# Substitutions in a minibinder against a benzoquinol methylase

The target is a Eubacteriales protein annotated as 2-methoxy-6-polyprenyl-1,4-benzoquinol methylase, mitochondrial; the sequence may cover just one domain. Its binding site spans helices near the N terminus and a set of strands, with many aromatic and aliphatic side chains among charged ones.

Target sequence: MDCYNKFAHIYDKLIRVDVDYKNWSEFIVSKCIENNIEFDDYLDLACGTGNLTENLCPKFKNTWAVDLSEEMLSEADNKFRKKGLKANFICQDISELDINKKFDLITCCLDSTNYIIDERALKRYFKSVGNLLKDNGIFIFDVNSYYKLSEVLGNNDFSYDDDDVFYYWENSFEDDIVSMYISFFVKDGSMYRRFNEEHEEKAYRNEAIDYYLKEGQLNVVNRIDCYSDKEINEKTERITYVVSRR

The 63-residue binder meets this site with a strand, two helices and several loops.

Starting binder sequence: SPMRFRDGNDEVEIVGTDPETVKEQLIELVRRFLGYPPELVIRMIQVVLEARDIDPDDLDLDD

Predicted starting complex, target first:
């Protein structure tokens, strides 16, 4: 067992304790019902370890799930086999989808859309979703809001030092991109092991999202505060988009 | 001493040194950092367990 796979397994177990996936799946099913979609074909984009996928998979006849990480897909596949669940797992970039099938529901959750930095790639992503939806299908995705990335995460730094761990965490916000730089130093006997992490998320304004959705023949039905019954406001941190093909 | 991870104005503290306590605190960490890249959160889990010298297999994660 690779060390990364062991920690990805731990992550999968810990995040499953989080009731939010069950609540998110119930929200999604309610929107499917409200929009009179069929429960035949489901596609989960950027599925990670399959936590949302496993909650929705039993509701649909066929489930497909896409992620760019082979390691995440390996964990998802192992979990599905142990639970007797079936899904078609595919390793693809959501901005470069190549799937010859149409779906009643497509989801892309946990701010995965914010990892698309290049606006040309965002355009391809939304166009692909538009082409993959059935005529009555819906697309549900969420984003970290512009407020969250620019005001809450952006331009913050933090350091922590104790006997066993030192780390330095620097976030910066520039050109609508949050860049996260973290160096961890973990004590290992008389020495320290160093781990570096670099990550980026793009903050998209609602108007930009609307524009690229329309270019993909997609229309916003709702914008909702984090899979709740509340409308968004200026301080909403996670926005759930409910989108129709027509 | 407690290990701290900050998200804006909120912090998650890892105070415990035993697997059961650390497991509960890691659940809170994952919840708090839900809007962060999974690979980063996975790294944070690794850092916590290694700093506490906790064998990942000693976490009771089943059921």
């Amino acid at each position: 067992m690779d060390c990364y796979n062991k920690f990805a397994h731990i992550y999968d177990k810990l995040i499953r304790v989080d009731v939010d996936y069950k609540n998110w799946s119930e929200f999604i099913v309610s929107k499917c019902i409200e929009n009179n979609i069929e429960f035949d074909d489901y596609l989960d984009l950027a599925c990670g370890t399959g936590n949302l996928t496993e909650n929705l998979c039993p509701k649909f006849k066929n489930t497909w799930a896409v992620d760019l990480s082979e390691e995440m897909l390996s964990e998802a596949d192992n979990k599905f086999r142990k639970k007797g669940l079936k899904a078609n797992f595919i390793c693809q970039d959501i901005s470069e989808l190549d799937i010859n099938k149409k779906f009643d529901l497509i989801t892309c959750c946990l701010d995965s859309t914010n990892y698309i930095i290049d606006e040309r790639a965002l355009k391809r992503y939304f166009k692909s979703v538009g082409n993959l939806l059935k005529d009555n299908g819906i697309f549900i995705f969420d984003v970290n809001s512009y407020y969250k990335l620019s005001e809450v995460l952006g331009n913050n730094d933090f350091s922590y030092d104790d006997d066993d761990v030192f780390y330095y965490w620097e976030n910066s916000f520039e050109d609508d991109i949050v860049s996260m730089y973290i160096s961890f130093f973990v004590k290992d006997g008389s020495m320290y092991r160093r781990f570096n992490e670099e990550h980026e998320e793009k903050a998209y304004r609602n108007e930009a999202i609307d524009y690229y959705l329309k270019e993909g023949q997609l229309n916003v039905v709702n914008r909702i505060d984090c899979y709740s019954d509340k409308e968004i406001n200026e301080k909403t941190e996670r926005i759930t988009y409910v989108v129709s093909r027509r | 001493s407690p290990m701290r991870f900050r998200d804006g104005n909120d912090e998650v503290e890892i105070v415990g040194t035993d697997p059961e306590t650390v497991k509960e605190q890691l659940i809170e960490l994952v919840r708090r950092f839900l809007g962060y890249p999974p690979e980063l959160v996975i790294r944070m889990i690794q850092v916590v367990l290694e700093a506490r010298d906790i064998d990942p297999d000693d976490l009771d994660l089943d059921d």

All structures here, and every gain, loss or lack of change in stability, are estimated by computation rather than measured. Each design makes substitutions in the incumbent, the best binder so far, and is compared with it.

## L to T at position 61

Problem: What does a smaller, polar residue do in the binder's tail?

Solution: Predicted stability is about unchanged, and the starting design remains the incumbent. L61 rests against target I10 and K13, whereas threonine makes a backbone hydrogen bond with K13. Binder D60 gains polar contacts with target H9 and K13, which may offset the lost packing.

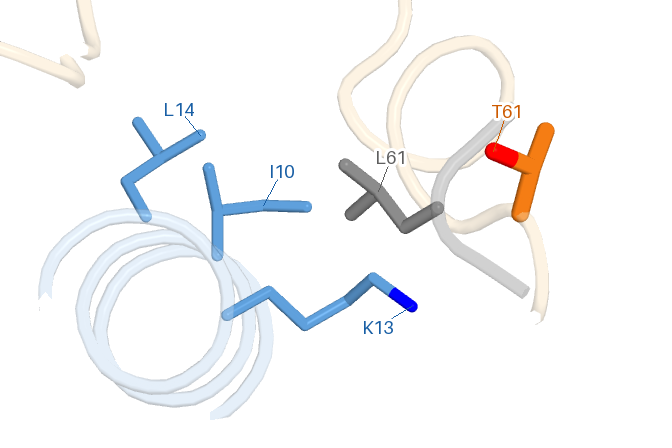
L to T at position 61, with the old side chain gray, the new one orange, and target I10, K13 and L14 blue. Each close-up shows one of several predicted models, with close polar atoms joined by dashes; the text goes by what most predictions agree on, which may be fewer bonds.

## E to W at position 39

Problem: How does a large aromatic fare in place of an acid in the second helix?

Solution: It is predicted to destabilize the complex. E39 only grazes the target, while tryptophan lies against target E197, E198 and H199. Binder L40 loses its contacts with E197 and H199, so the ring may gain surface at its neighbor's expense.

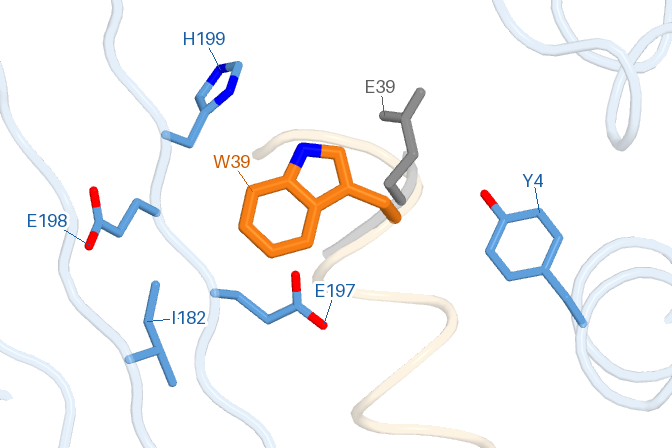
E to W at position 39, with target E197, E198 and H199.

## A to V at position 51 and L to I at position 61

Problem: What follows from placing beta-branched residues in the second helix and tail?

Solution: The pair is predicted to stabilize the complex, and this design becomes the incumbent. Valine reaches target V165, which alanine scarcely meets. Isoleucine keeps target K13 and trades I10 for L14. Better nonpolar fit is plausible, but neither substitution can be credited alone.

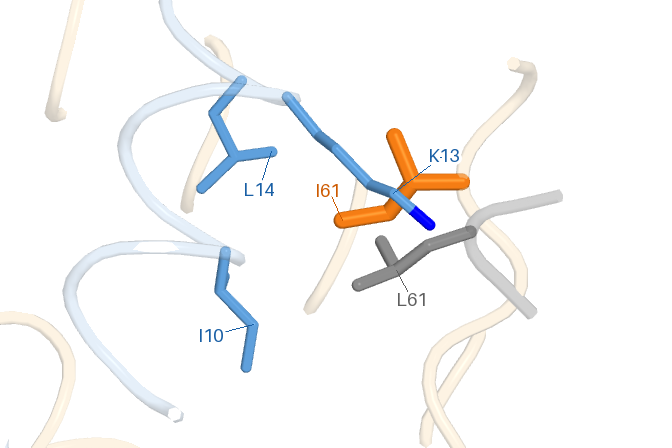
L to I at position 61, with target I10, K13 and L14.

## M to L at position 3 and P to Q at position 56

Problem: What happens when the binder's first strand and tail change together?

Solution: The substitutions are predicted to destabilize the complex. Position 3 shifts from target V165 to Y160, and position 56 from target F7 to K6, keeping I10. Losing proline's rigid ring may loosen the tail, though the two effects cannot be separated.

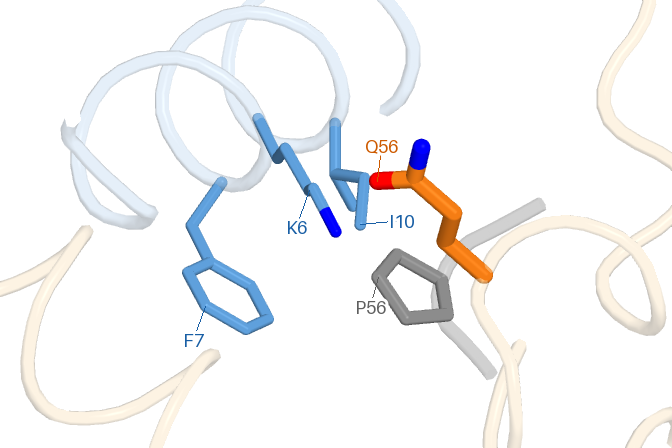
P to Q at position 56, with target K6, F7 and I10.

## L to F at position 26 and D to K at position 63

Problem: How does an aromatic in the first helix combine with a charge reversal at the C terminus?

Solution: Strong destabilization is predicted. In the incumbent, L26 only brushes target L14, and D63 has no consistent partner. The new design cannot be placed reliably on the target, so contacts do not reveal the cause.

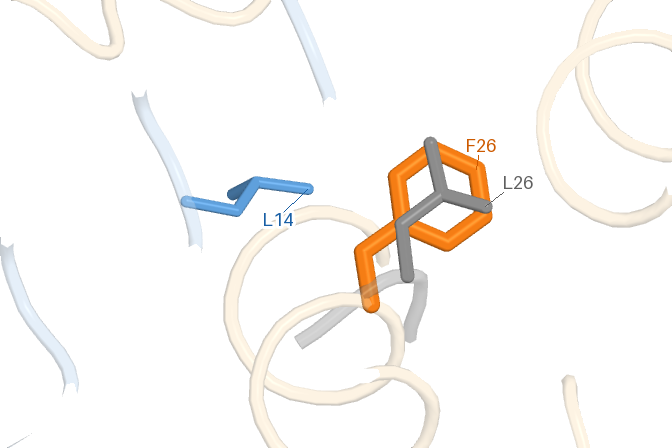
L to F at position 26, with target L14.

## V to M at position 41 and I to K at position 45

Problem: What do a longer side chain and a positive charge do in the second helix?

Solution: Together they are predicted to destabilize the complex greatly. V41 and I45 both lie against target Y11, and I45 also meets target L14. No dependable bound arrangement emerges once they are replaced. Burying lysine's charge in this nonpolar patch is a likely cost, although methionine may contribute.

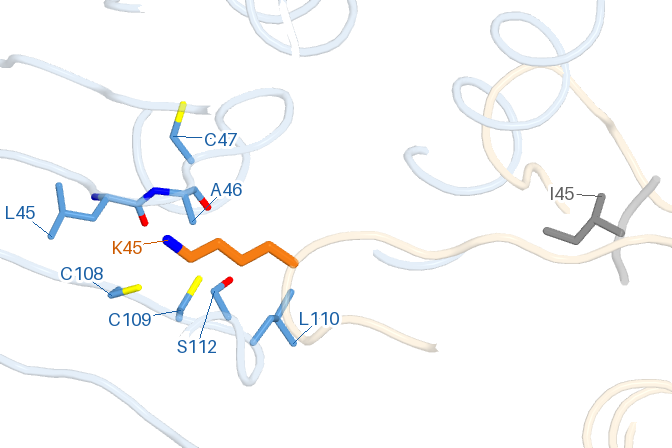
I to K at position 45, overlaid on the incumbent's pose, with target residues including C108, C109 and L110.

## P to A at position 37

Problem: What is the effect of alanine in the loop between the binder's helices?

Solution: The complex is predicted to be much less stable. Proline nestles against target Y115, M180 and H199, while alanine retains only H199. The ring probably both fills this space and shapes the loop.

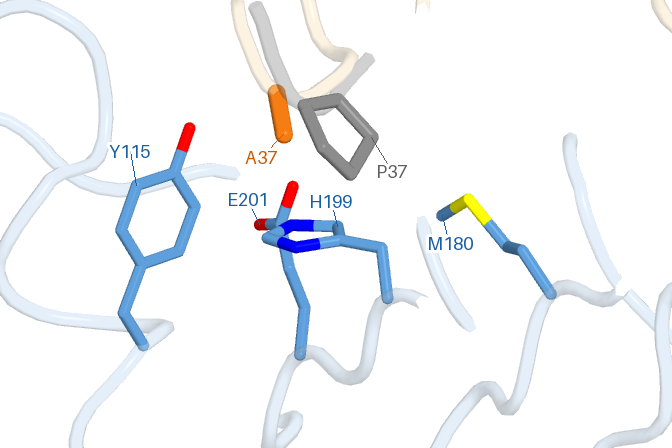
P to A at position 37, with target Y115, M180 and H199.

## L to Y at position 26

Problem: How does the first helix respond to tyrosine alone?

Solution: This substitution is predicted to destabilize the complex sharply. Leucine's light contact with target L14 gives way to a design with no trustworthy placement. Both designs with an aromatic here fare badly, suggesting little room for a ring.

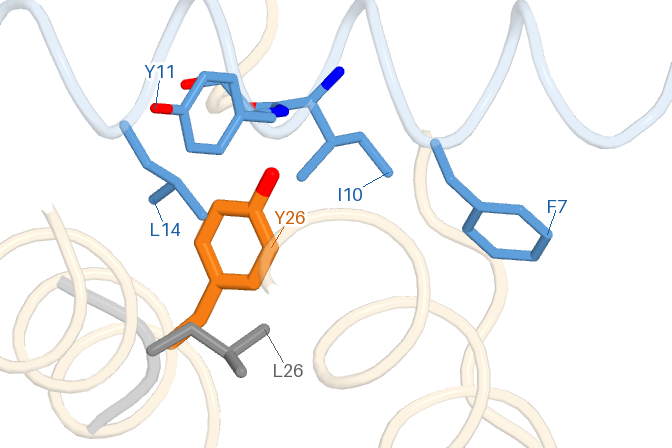
L to Y at position 26, overlaid on the incumbent's pose, with target F7, I10, Y11 and L14.

## P to K at position 37

Problem: What does a long, flexible, charged residue do between the helices?

Solution: Lysine is predicted to destabilize the complex, though less than alanine. It keeps target Y115 and H199 and adds a backbone hydrogen bond to Y115, but loses M180. Its hydrocarbon stem may replace part of proline's packing.

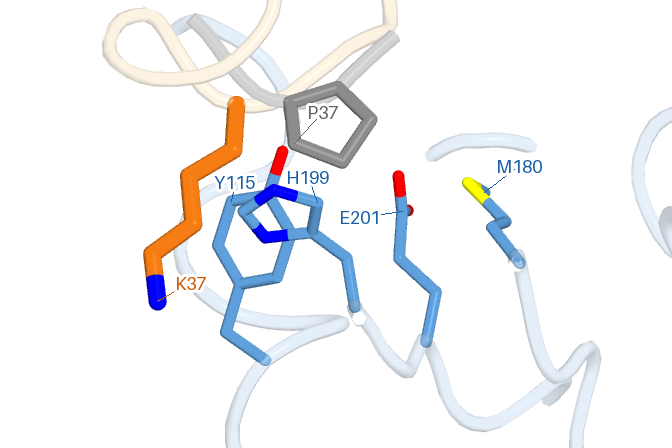
P to K at position 37, with target Y115, M180 and H199.

## F to V at position 33

Problem: What follows from a smaller hydrophobic residue at the end of the first helix?

Solution: A large destabilization is predicted. Valine still touches target W169, but presumably cannot match contact between aromatic rings, and it suits helices less well. Elsewhere, binder R6 loses target F158 and binder V30 loses target Y11, while other contacts form.

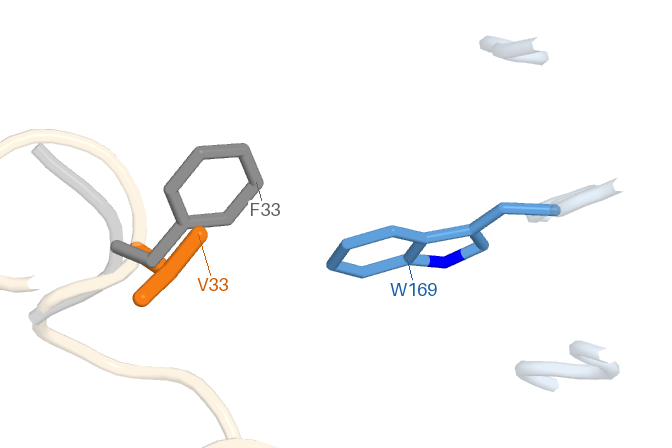
F to V at position 33, with target W169.

## I to L at position 42

Problem: How does moving a side-chain branch affect the second helix?

Solution: The change is predicted to destabilize the complex. Isoleucine fits against target Y4, F7, A8 and Y11, whereas leucine keeps only F7 and Y11. Since the two are isomers, shape seems to matter beyond hydrophobicity.

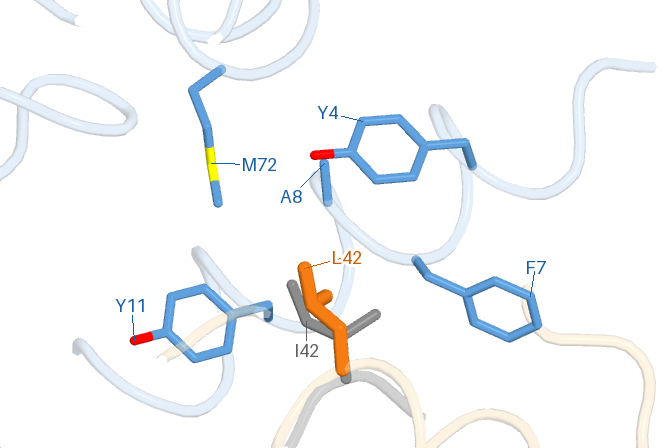
I to L at position 42, with target Y4, F7, A8 and Y11.

## K to M at position 23 and G to H at position 35

Problem: What results from removing a charge in the first helix and adding a side chain to the following loop?

Solution: The predicted effect is neutral, so the incumbent stays. Methionine settles on target L14, which lysine hardly reaches. Histidine keeps glycine's backbone hydrogen bond to target N144, bonds to it further, and touches target K148, E237 and R238. However, binder I61 loses target K13 and L14, perhaps cancelling the gains.

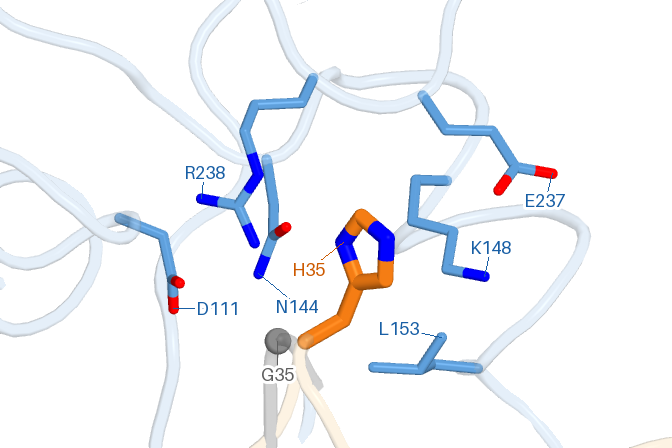
G to H at position 35, with target N144, K148, E237 and R238.

## L to F at position 34

Problem: How does an aromatic fare just after the first helix?

Solution: It is predicted to destabilize the complex. Leucine contacts target I15 and V19; phenylalanine keeps I15 and exchanges V19 for target Y21, W24 and L110. Binder R31 loses its backbone hydrogen bond to target D18, but the contacts do not clearly explain the result.

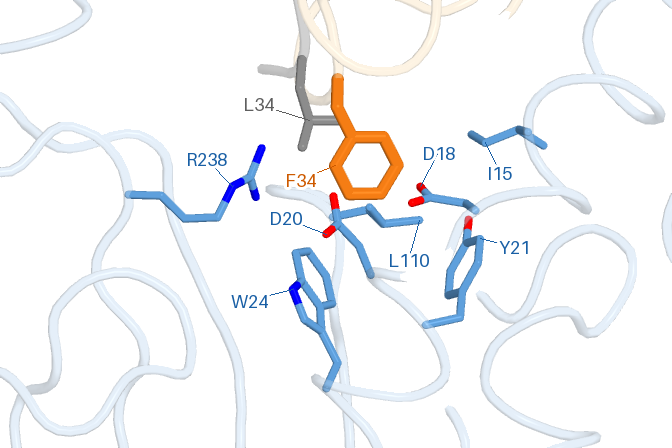
L to F at position 34, with target I15, Y21, W24 and L110.

## I to H at position 27

Problem: What does a polar ring do in place of an aliphatic residue in the first helix?

Solution: Histidine is predicted to stabilize the complex greatly, making this design the incumbent. It preserves isoleucine's contacts with target L14 and V17 while adding packing and a hydrogen bond to target D18. Binder V30 also gains D18. Histidine likely suits this boundary between nonpolar and acidic surface.

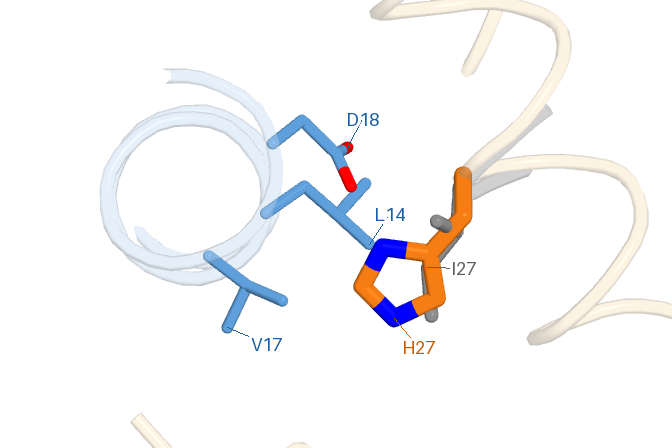
I to H at position 27, with target L14, V17 and D18.

## Y to T at position 36

Problem: What happens with a smaller hydroxyl-bearing residue between the helices?

Solution: Threonine is predicted to destabilize the complex. Tyrosine spans target L153, W169 and M180, but threonine reaches only W169. New contacts from binder D7 and D10 apparently do not make up for the missing ring.

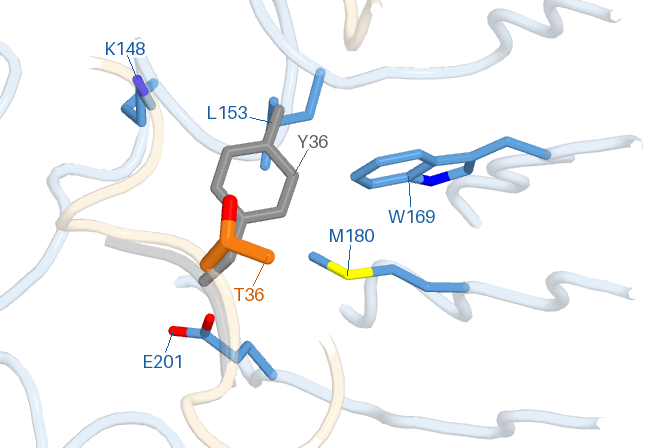
Y to T at position 36, with target L153, W169 and M180.

## What this target wants from a binder

The best design carries I to H at position 27, A to V at position 51 and L to I at position 61. Its interface is modelled with confidence, and its complex is predicted to be far more stable than the starting one.

Final binder sequence: SPMRFRDGNDEVEIVGTDPETVKEQLHELVRRFLGYPPELVIRMIQVVLEVRDIDPDDLDIDD

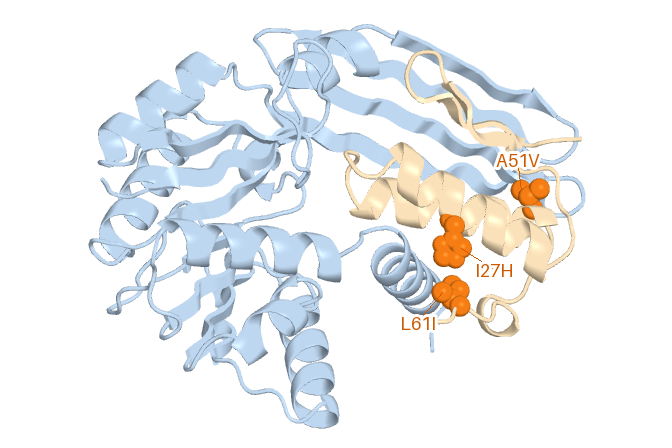
The final complex, with the target pale blue, the binder pale orange, and side chains that differ from the start as orange spheres.

The predictions favor a closely fitted hydrophobic center on the binder: aromatics at positions 33 and 36 against target W169, proline at 37 against target Y115, M180 and H199, leucine at 34, and isoleucine at 42 against the target's N-terminal helix. Beside it, they favor histidine at 27, which combines packing with a hydrogen bond to target D18. Branched nonpolar residues at 41, 45, 51 and 61 also look suitable, though that evidence comes from paired substitutions, and 61 tolerates threonine.

The predictions disfavor aromatics at binder positions 26, 34 and 39, smaller side chains at 33, 36 and 37, and probably a charge at 45. Touching more of the target does not by itself improve predicted stability.